Q: The target is an HNH endonuclease from Pseudomonadota, possibly a single domain of it: MPDKIKAVKAARARAFRIQAGHCCYCGWPMWLDNPSAFAARYNLSRREAAWFQRTAEHCIAKCEGGTNRAENIRAACRFCNQRRHRRATVPDAKAYACLVRNRMLKGGWHSPALFKRMPVPYFSW

The starting minibinder is: DKETKILILIFKIYNKLQKQQEKAKKKDDDEKADFFQEMKKSFPSQYESFRKKINSKKSKKKKKK

This is the structural model for those sequences.
């Protein structure tokens, strides 16, 4: 548990810094360990804030041979991570990023109401 | 609604400038990349300013009941 998770946590922390704290897919901020502060900052309910929990995102999924190395790990919010990995075939990470970005640009993906509460999406890719 | 559409328009322009900056970086065109960086710099603050204006209107409407 600690040793394998420790490597993934380190890669995730590195990715998070490179991404300026924003999800690699939707471009919105994420929280690490204080959902209440995040909810207050962006005027969100706790349920809304929960979707922005930072996760480790394997660009190549582990079931497809993806590694825990830093080059394969990005930081993604729980919402985007869950939706990518709940499909029978996990979509390619770059293609998925394009899909999410295009839907955000049309005012979708997340609830449209969140655009009035969250900052302009920032795409680090 | 109209307010969200304006926010999305600001976001679209910001994203287009970022795409143009990335294309310039790929071509190793530093002058063009710097131009797009300068152009896009103000868009996060424009987005915030408009969003705050929207939220200020909501507060005033909530008082008029």

A: All structures and binding effects described here come from computer prediction, not from laboratory measurement.

Q: The first candidate is Y47Q. The binder's Tyr47, in helix 2, hydrogen-bonds to the backbone of target Phe115 and rests against Pro119 and Val120. What happens?

A: This replacement is expected to hurt. Gln47 still touches Pro119 and Val120, but bonds to the target's Met118 backbone instead, and binder Pro44 loses Val120. A flexible amide probably covers this nonpolar patch less well than a ring.

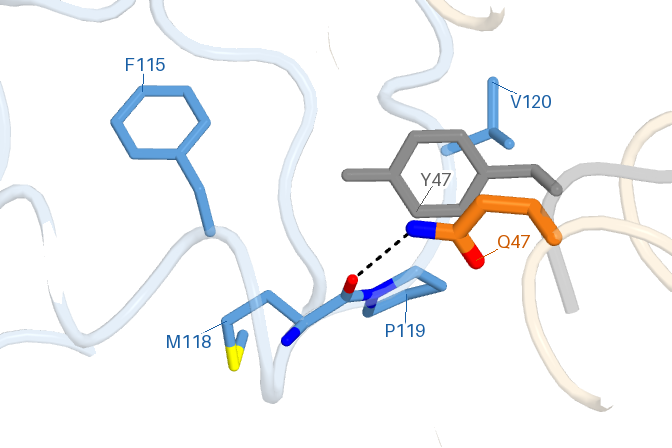
Y47Q beside target Phe115, Met118, Pro119 and Val120, with the old side chain gray, the new one orange and the target blue. Only one of the repeated predictions is pictured each time, with dashes for its possible hydrogen bonds; the text follows the consensus of the predictions, so the two can differ.

Q: What about R51A? Arg51, also in binder helix 2, lies against target Lys116 and Arg117 and bonds to the latter's backbone.

A: It is expected to hurt badly, and no reliable bound arrangement emerges. Alanine is presumably too short to reach that backbone, and its side chain cannot hydrogen-bond.

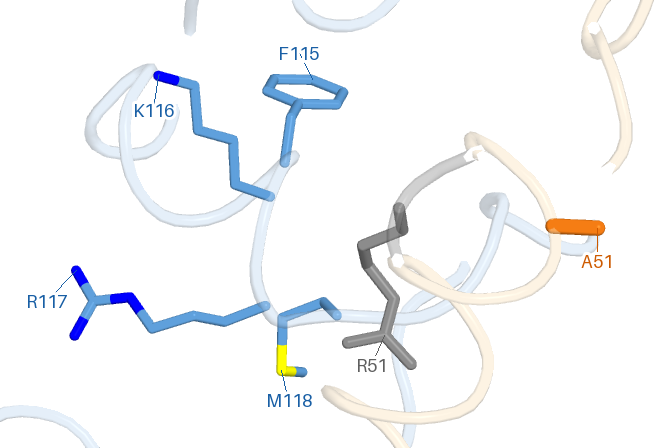
R51A, overlaid on the parent's pose, near target residues Phe115 to Met118.

Q: Suppose the same arginine changes through R51Q, together with K25V at a helix 1 site with no lasting target contact?

A: The pair is expected to help, and it becomes the parent sequence. Gln51 bonds to the backbones of target Phe115, Lys116 and Met118, although binder Ile54 slips off Lys116. Val25 stays clear of the target. A neutral amide can both donate and accept hydrogen bonds and plausibly suits this positive stretch better than arginine, but the two replacements are not separated.

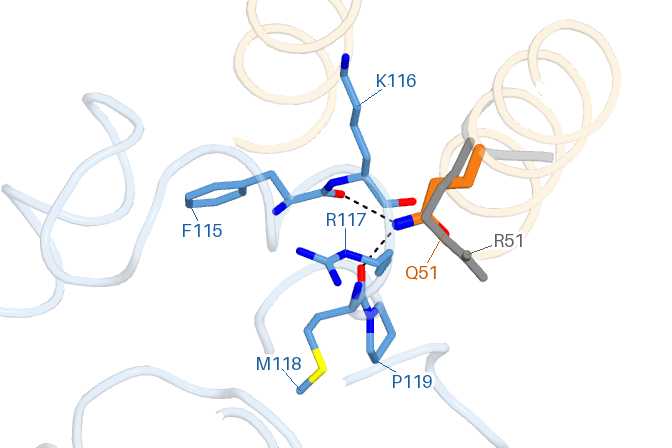
R51Q beside target residues Phe115 to Pro119.

Q: How does Q37H fare? Gln37, in binder helix 2, has no persistent contact with the target.

A: It is expected to help and joins the parent sequence. His37 makes no persistent contact either. Binder Tyr14 newly touches target Tyr122, but the contacts offer no direct explanation.

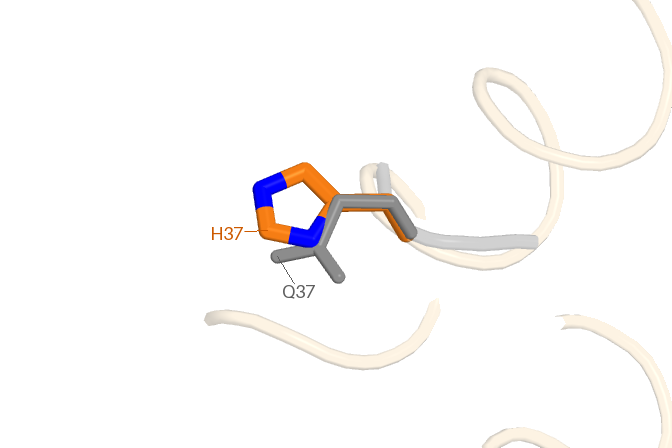
Q37H, with no target residue close enough to draw.

Q: Next come Y47F and N55D. The binder's Tyr47 bonds to the target's Phe115 backbone, while Asn55 only grazes Lys116.

A: Together they are expected to hurt severely, leaving the complex without a dependable pose. Phenylalanine lacks the hydroxyl for that bond, a likely cause, though Asp55 may share the blame.

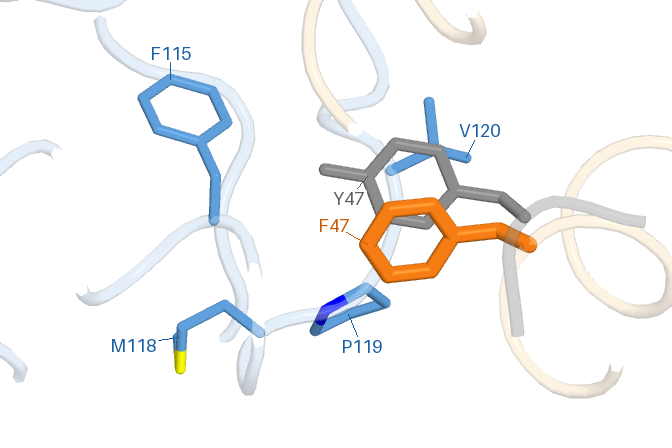
Y47F, overlaid on the parent's pose, near target Phe115, Met118, Pro119 and Val120.

Q: And L7Q, F11M, K12F and Y47I? In binder helix 1, Leu7 touches target Lys116, Lys12 touches Leu105, and Phe11 nestles among Met104, Leu105, Phe115, Val120, Pro121 and Phe123. Tyr47 has its backbone bond.

A: This set is expected to hurt greatly, and the binder cannot be placed with confidence. Losing two aromatic rings probably strips the hydrophobic center, though no single replacement is isolated.

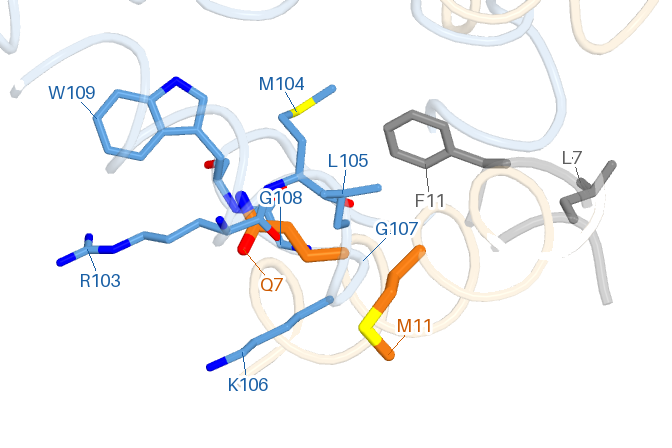
F11M and L7Q, overlaid on the parent's pose, with target residues Arg103 to Trp109.

Q: What do Y14W and N15I do? In helix 1, the binder's Tyr14 leans on target Val120 and Tyr122, and Asn15 on Leu105 and Phe123.

A: They are expected to hurt a lot. Both keep those contacts and Trp14 adds Pro121, but binder Gln18 loses target Tyr122 and its bond to the Phe123 backbone. The added bulk may push this part of the helix out of position.

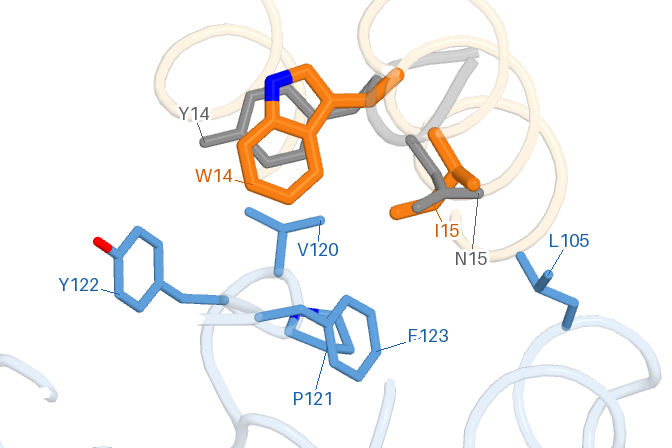
Y14W and N15I beside target Leu105 and residues Val120 to Phe123.

Q: Consider I8F with Q51L. The binder's Ile8 sits against target Gly107 and Phe115, and Gln51 holds its backbone bonds.

A: The combination is expected to hurt considerably. Phe8 keeps the same neighbors, but Leu51 merely touches target Lys116, having no polar group to bond with. Binder Glu3 also loses its salt bridge to Lys116, and Phe11 and Tyr47 lose target Phe115. Missing hydrogen bonds and crowding by the new ring could both contribute.

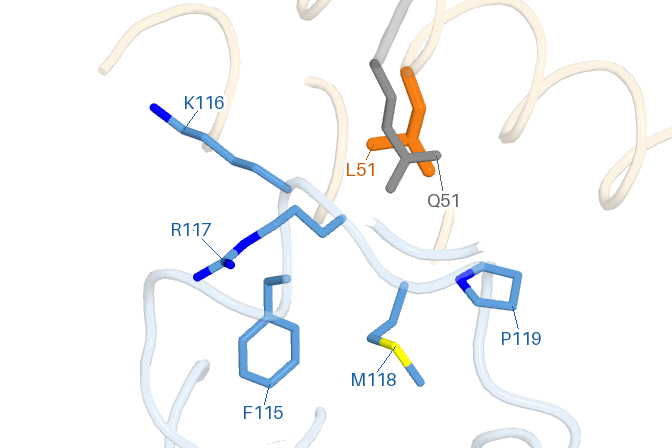
Q51L beside target residues Phe115 to Pro119.

Q: How about E3S, L7I, I8F and F11D? The binder's Glu3 and Leu7 engage target Lys116, Ile8 meets Gly107 and Phe115, and Phe11 fills the nonpolar patch.

A: These are expected to hurt heavily, with no trustworthy complex predicted. Burying aspartate's charge among hydrophobic side chains is the obvious suspect, but the other replacements could matter too.

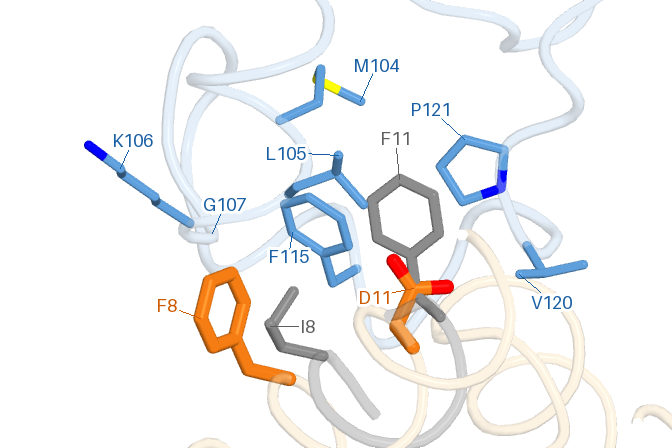
F11D and I8F, overlaid on the parent's pose, near target Met104, Leu105, Gly107, Phe115 and Val120.

Q: Another candidate has L7M and Q51M. Both original binder residues touch target Lys116, and Gln51 also bonds to the backbone there.

A: It is expected to hurt sharply, and its placement is uncertain. Methionine is roughly as long as glutamine but cannot reproduce the amide's bonds, which suggests that length alone is insufficient. Met7 may also cost something.

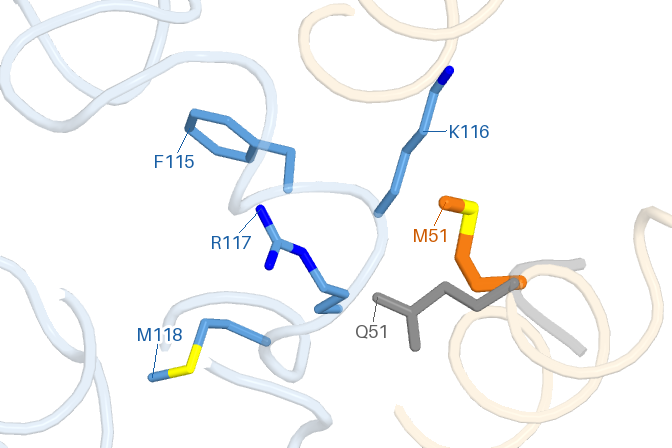
Q51M, overlaid on the parent's pose, near target residues Phe115 to Met118.

Q: What of I8N and Y47W, at the two binder positions flanking target Phe115, one by packing and one by a hydrogen bond?

A: They are expected to hurt. Asn8 trades its packing for a bond to the target's Leu105 backbone. Trp47 spreads over Phe115, Pro119, Val120 and Pro121 and bonds to the Met118 backbone, while binder Asn15 loses Phe123. The wider ring perhaps fails to offset the lost packing at position 8.

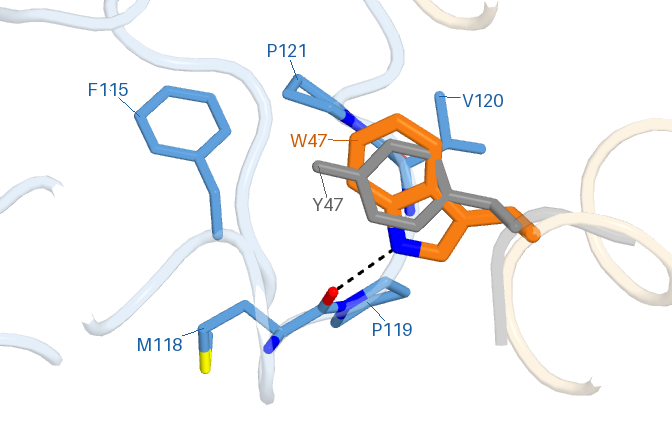
Y47W, with the old binder overlaid on the new pose, beside target Phe115 and residues Met118 to Pro121.

Q: Take H37Q, M39L, P44Q and S49K, all in binder helix 2. Of the originals, only Pro44 consistently touches the target, at Val120.

A: Binding is expected to stay about the same, so the parent sequence stands. Gln44 still reaches Val120, and the others remain off the interface. Binder Tyr14 loses target Tyr122, while Thr4 gains Pro112. These positions seem tolerant, and His37 appears dispensable in this combination.

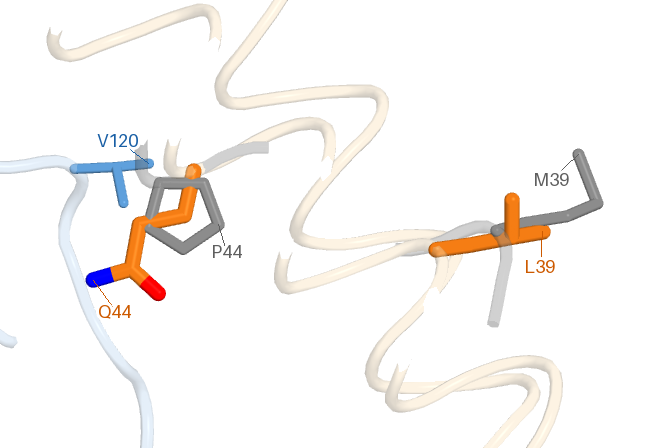
P44Q and M39L, shown with target Val120.

Q: What follows from Q18H, E22Q, D34E and K58D? Gln18, in binder helix 1, touches target Tyr122 and bonds to the Phe123 backbone. The other three have no stable contact in the parent sequence.

A: This group is expected to help, and all four are carried forward. His18 preserves both interactions, and Gln22 adds a bond to the target's Ser124 backbone, though binder Tyr14 loses Tyr122. Glu34 and Asp58 make no stable contact. Extra hydrogen bonding along the target's tail may explain the gain, but no replacement earns sole credit.

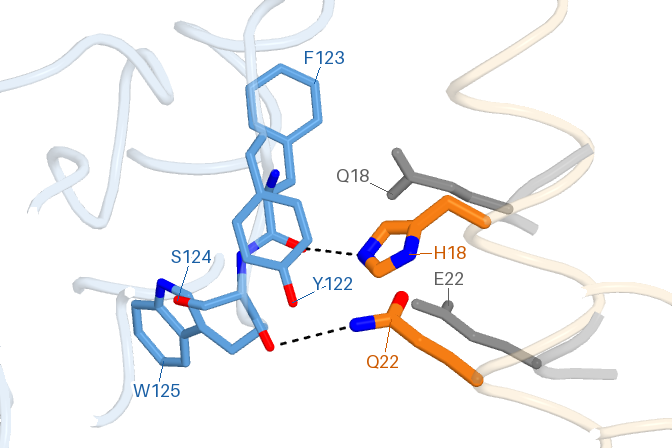
Q18H and E22Q beside target residues Tyr122 to Trp125.

Q: And F11E, N15R, P44R and Y47H? These four binder positions cover the target's nonpolar surface, including Leu105, Phe115, Val120 and Phe123.

A: They are expected to hurt drastically, and no convincing pose appears. Charged and polar groups probably lose their surrounding water here without finding partners to compensate.

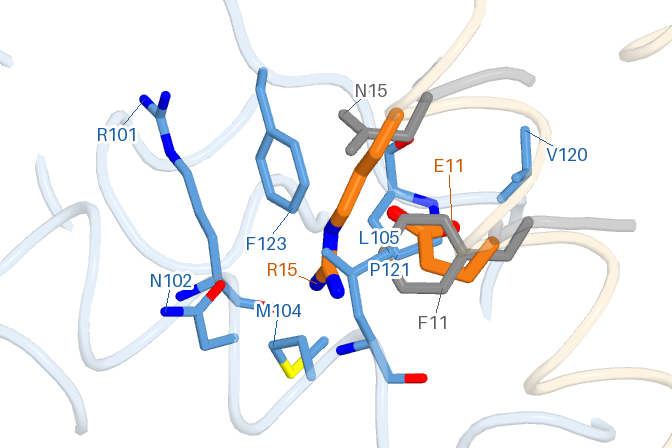
F11E and N15R, overlaid on the parent's pose, near target Met104, Leu105, Val120, Pro121 and Phe123.

Q: What happens with E3S and L7T? The binder's Glu3 forms a salt bridge with target Lys116, and Leu7 lies against that lysine.

A: The pair is expected to hurt substantially, leaving the bound position unresolved. Serine has no charge and threonine offers less nonpolar surface, so both holds on the lysine likely weaken.

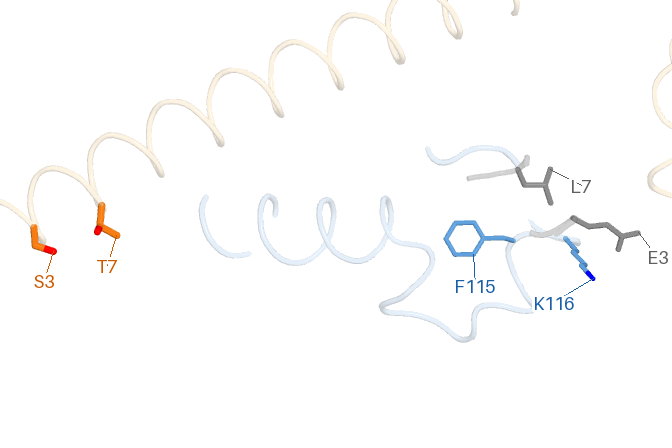
L7T and E3S, overlaid on the parent's pose, near target Phe115 and Lys116.

Q: How do L7M and Q22R fare? The binder's Leu7 touches target Lys116, and Gln22 bonds to the Ser124 backbone.

A: This candidate is expected to hurt markedly. Met7 keeps Lys116 and adds Phe115, while Arg22 shifts to target Trp125, touching it and bonding to its backbone. Binder His18 loses both Tyr122 and its Phe123 bond. The longer arginine may displace the tail, although Met7 could also be responsible.

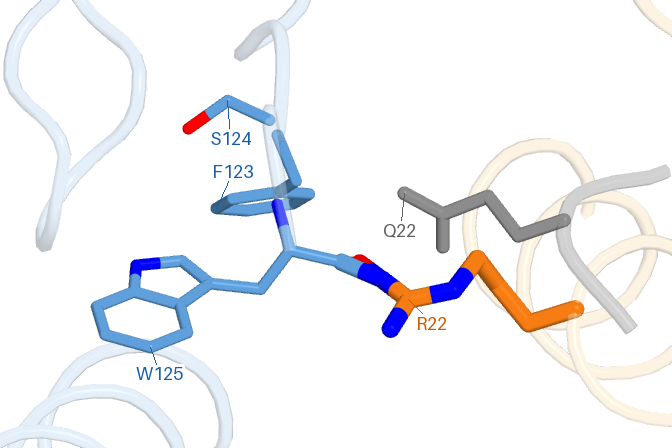
Q22R beside target Phe123, Ser124 and Trp125.

Q: Which design comes out best overall?

A: The one carrying Q18H, E22Q, K25V, D34E, Q37H, R51Q and K58D. It is expected to bind far better than the start, and its modelled interface is confident. Its sequence is: DKETKILILIFKIYNKLHKQQQKAVKKDDDEKAEFFHEMKKSFPSQYESFQKKINSKDSKKKKKK

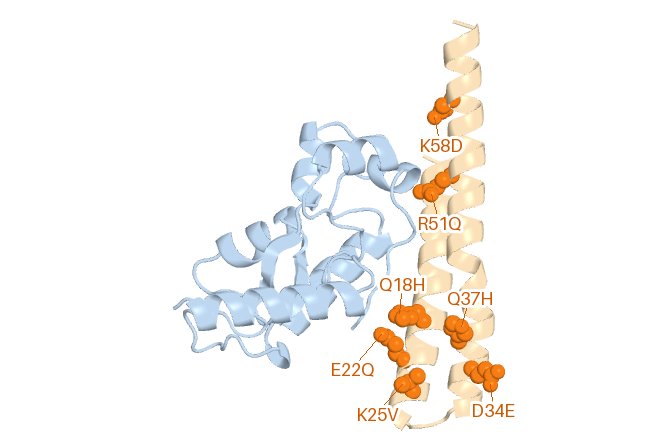
The final complex, with the target pale blue, the binder pale orange and side chains that differ from the start as orange spheres.

Q: What does this target want from a binder?

A: The predictions favor a hydrophobic center with hydrogen bonds around it. Binder Phe11 occupies the patch formed by target Met104, Leu105, Phe115, Val120, Pro121 and Phe123, supported by Ile8, Tyr14 and Asn15. Binder Tyr47 supplies both a ring for packing and a hydroxyl for the target's backbone. Target Lys116 is held by the binder's acidic Asp1 and Glu3 and nonpolar Leu7 and Ile54. Polar side chains suit the exposed target backbone: binder Gln51 near Phe115 to Met118, and His18 and Gln22 along the tail.

The predictions disfavor charge at binder position 11, nonpolar residues at 51, replacing Leu7 or Tyr47, and changes that dislodge residue 18, even when they add contacts elsewhere. Positions 39, 44 and 49 look more forgiving. Because most replacements come in groups, these preferences for individual positions remain largely inferences.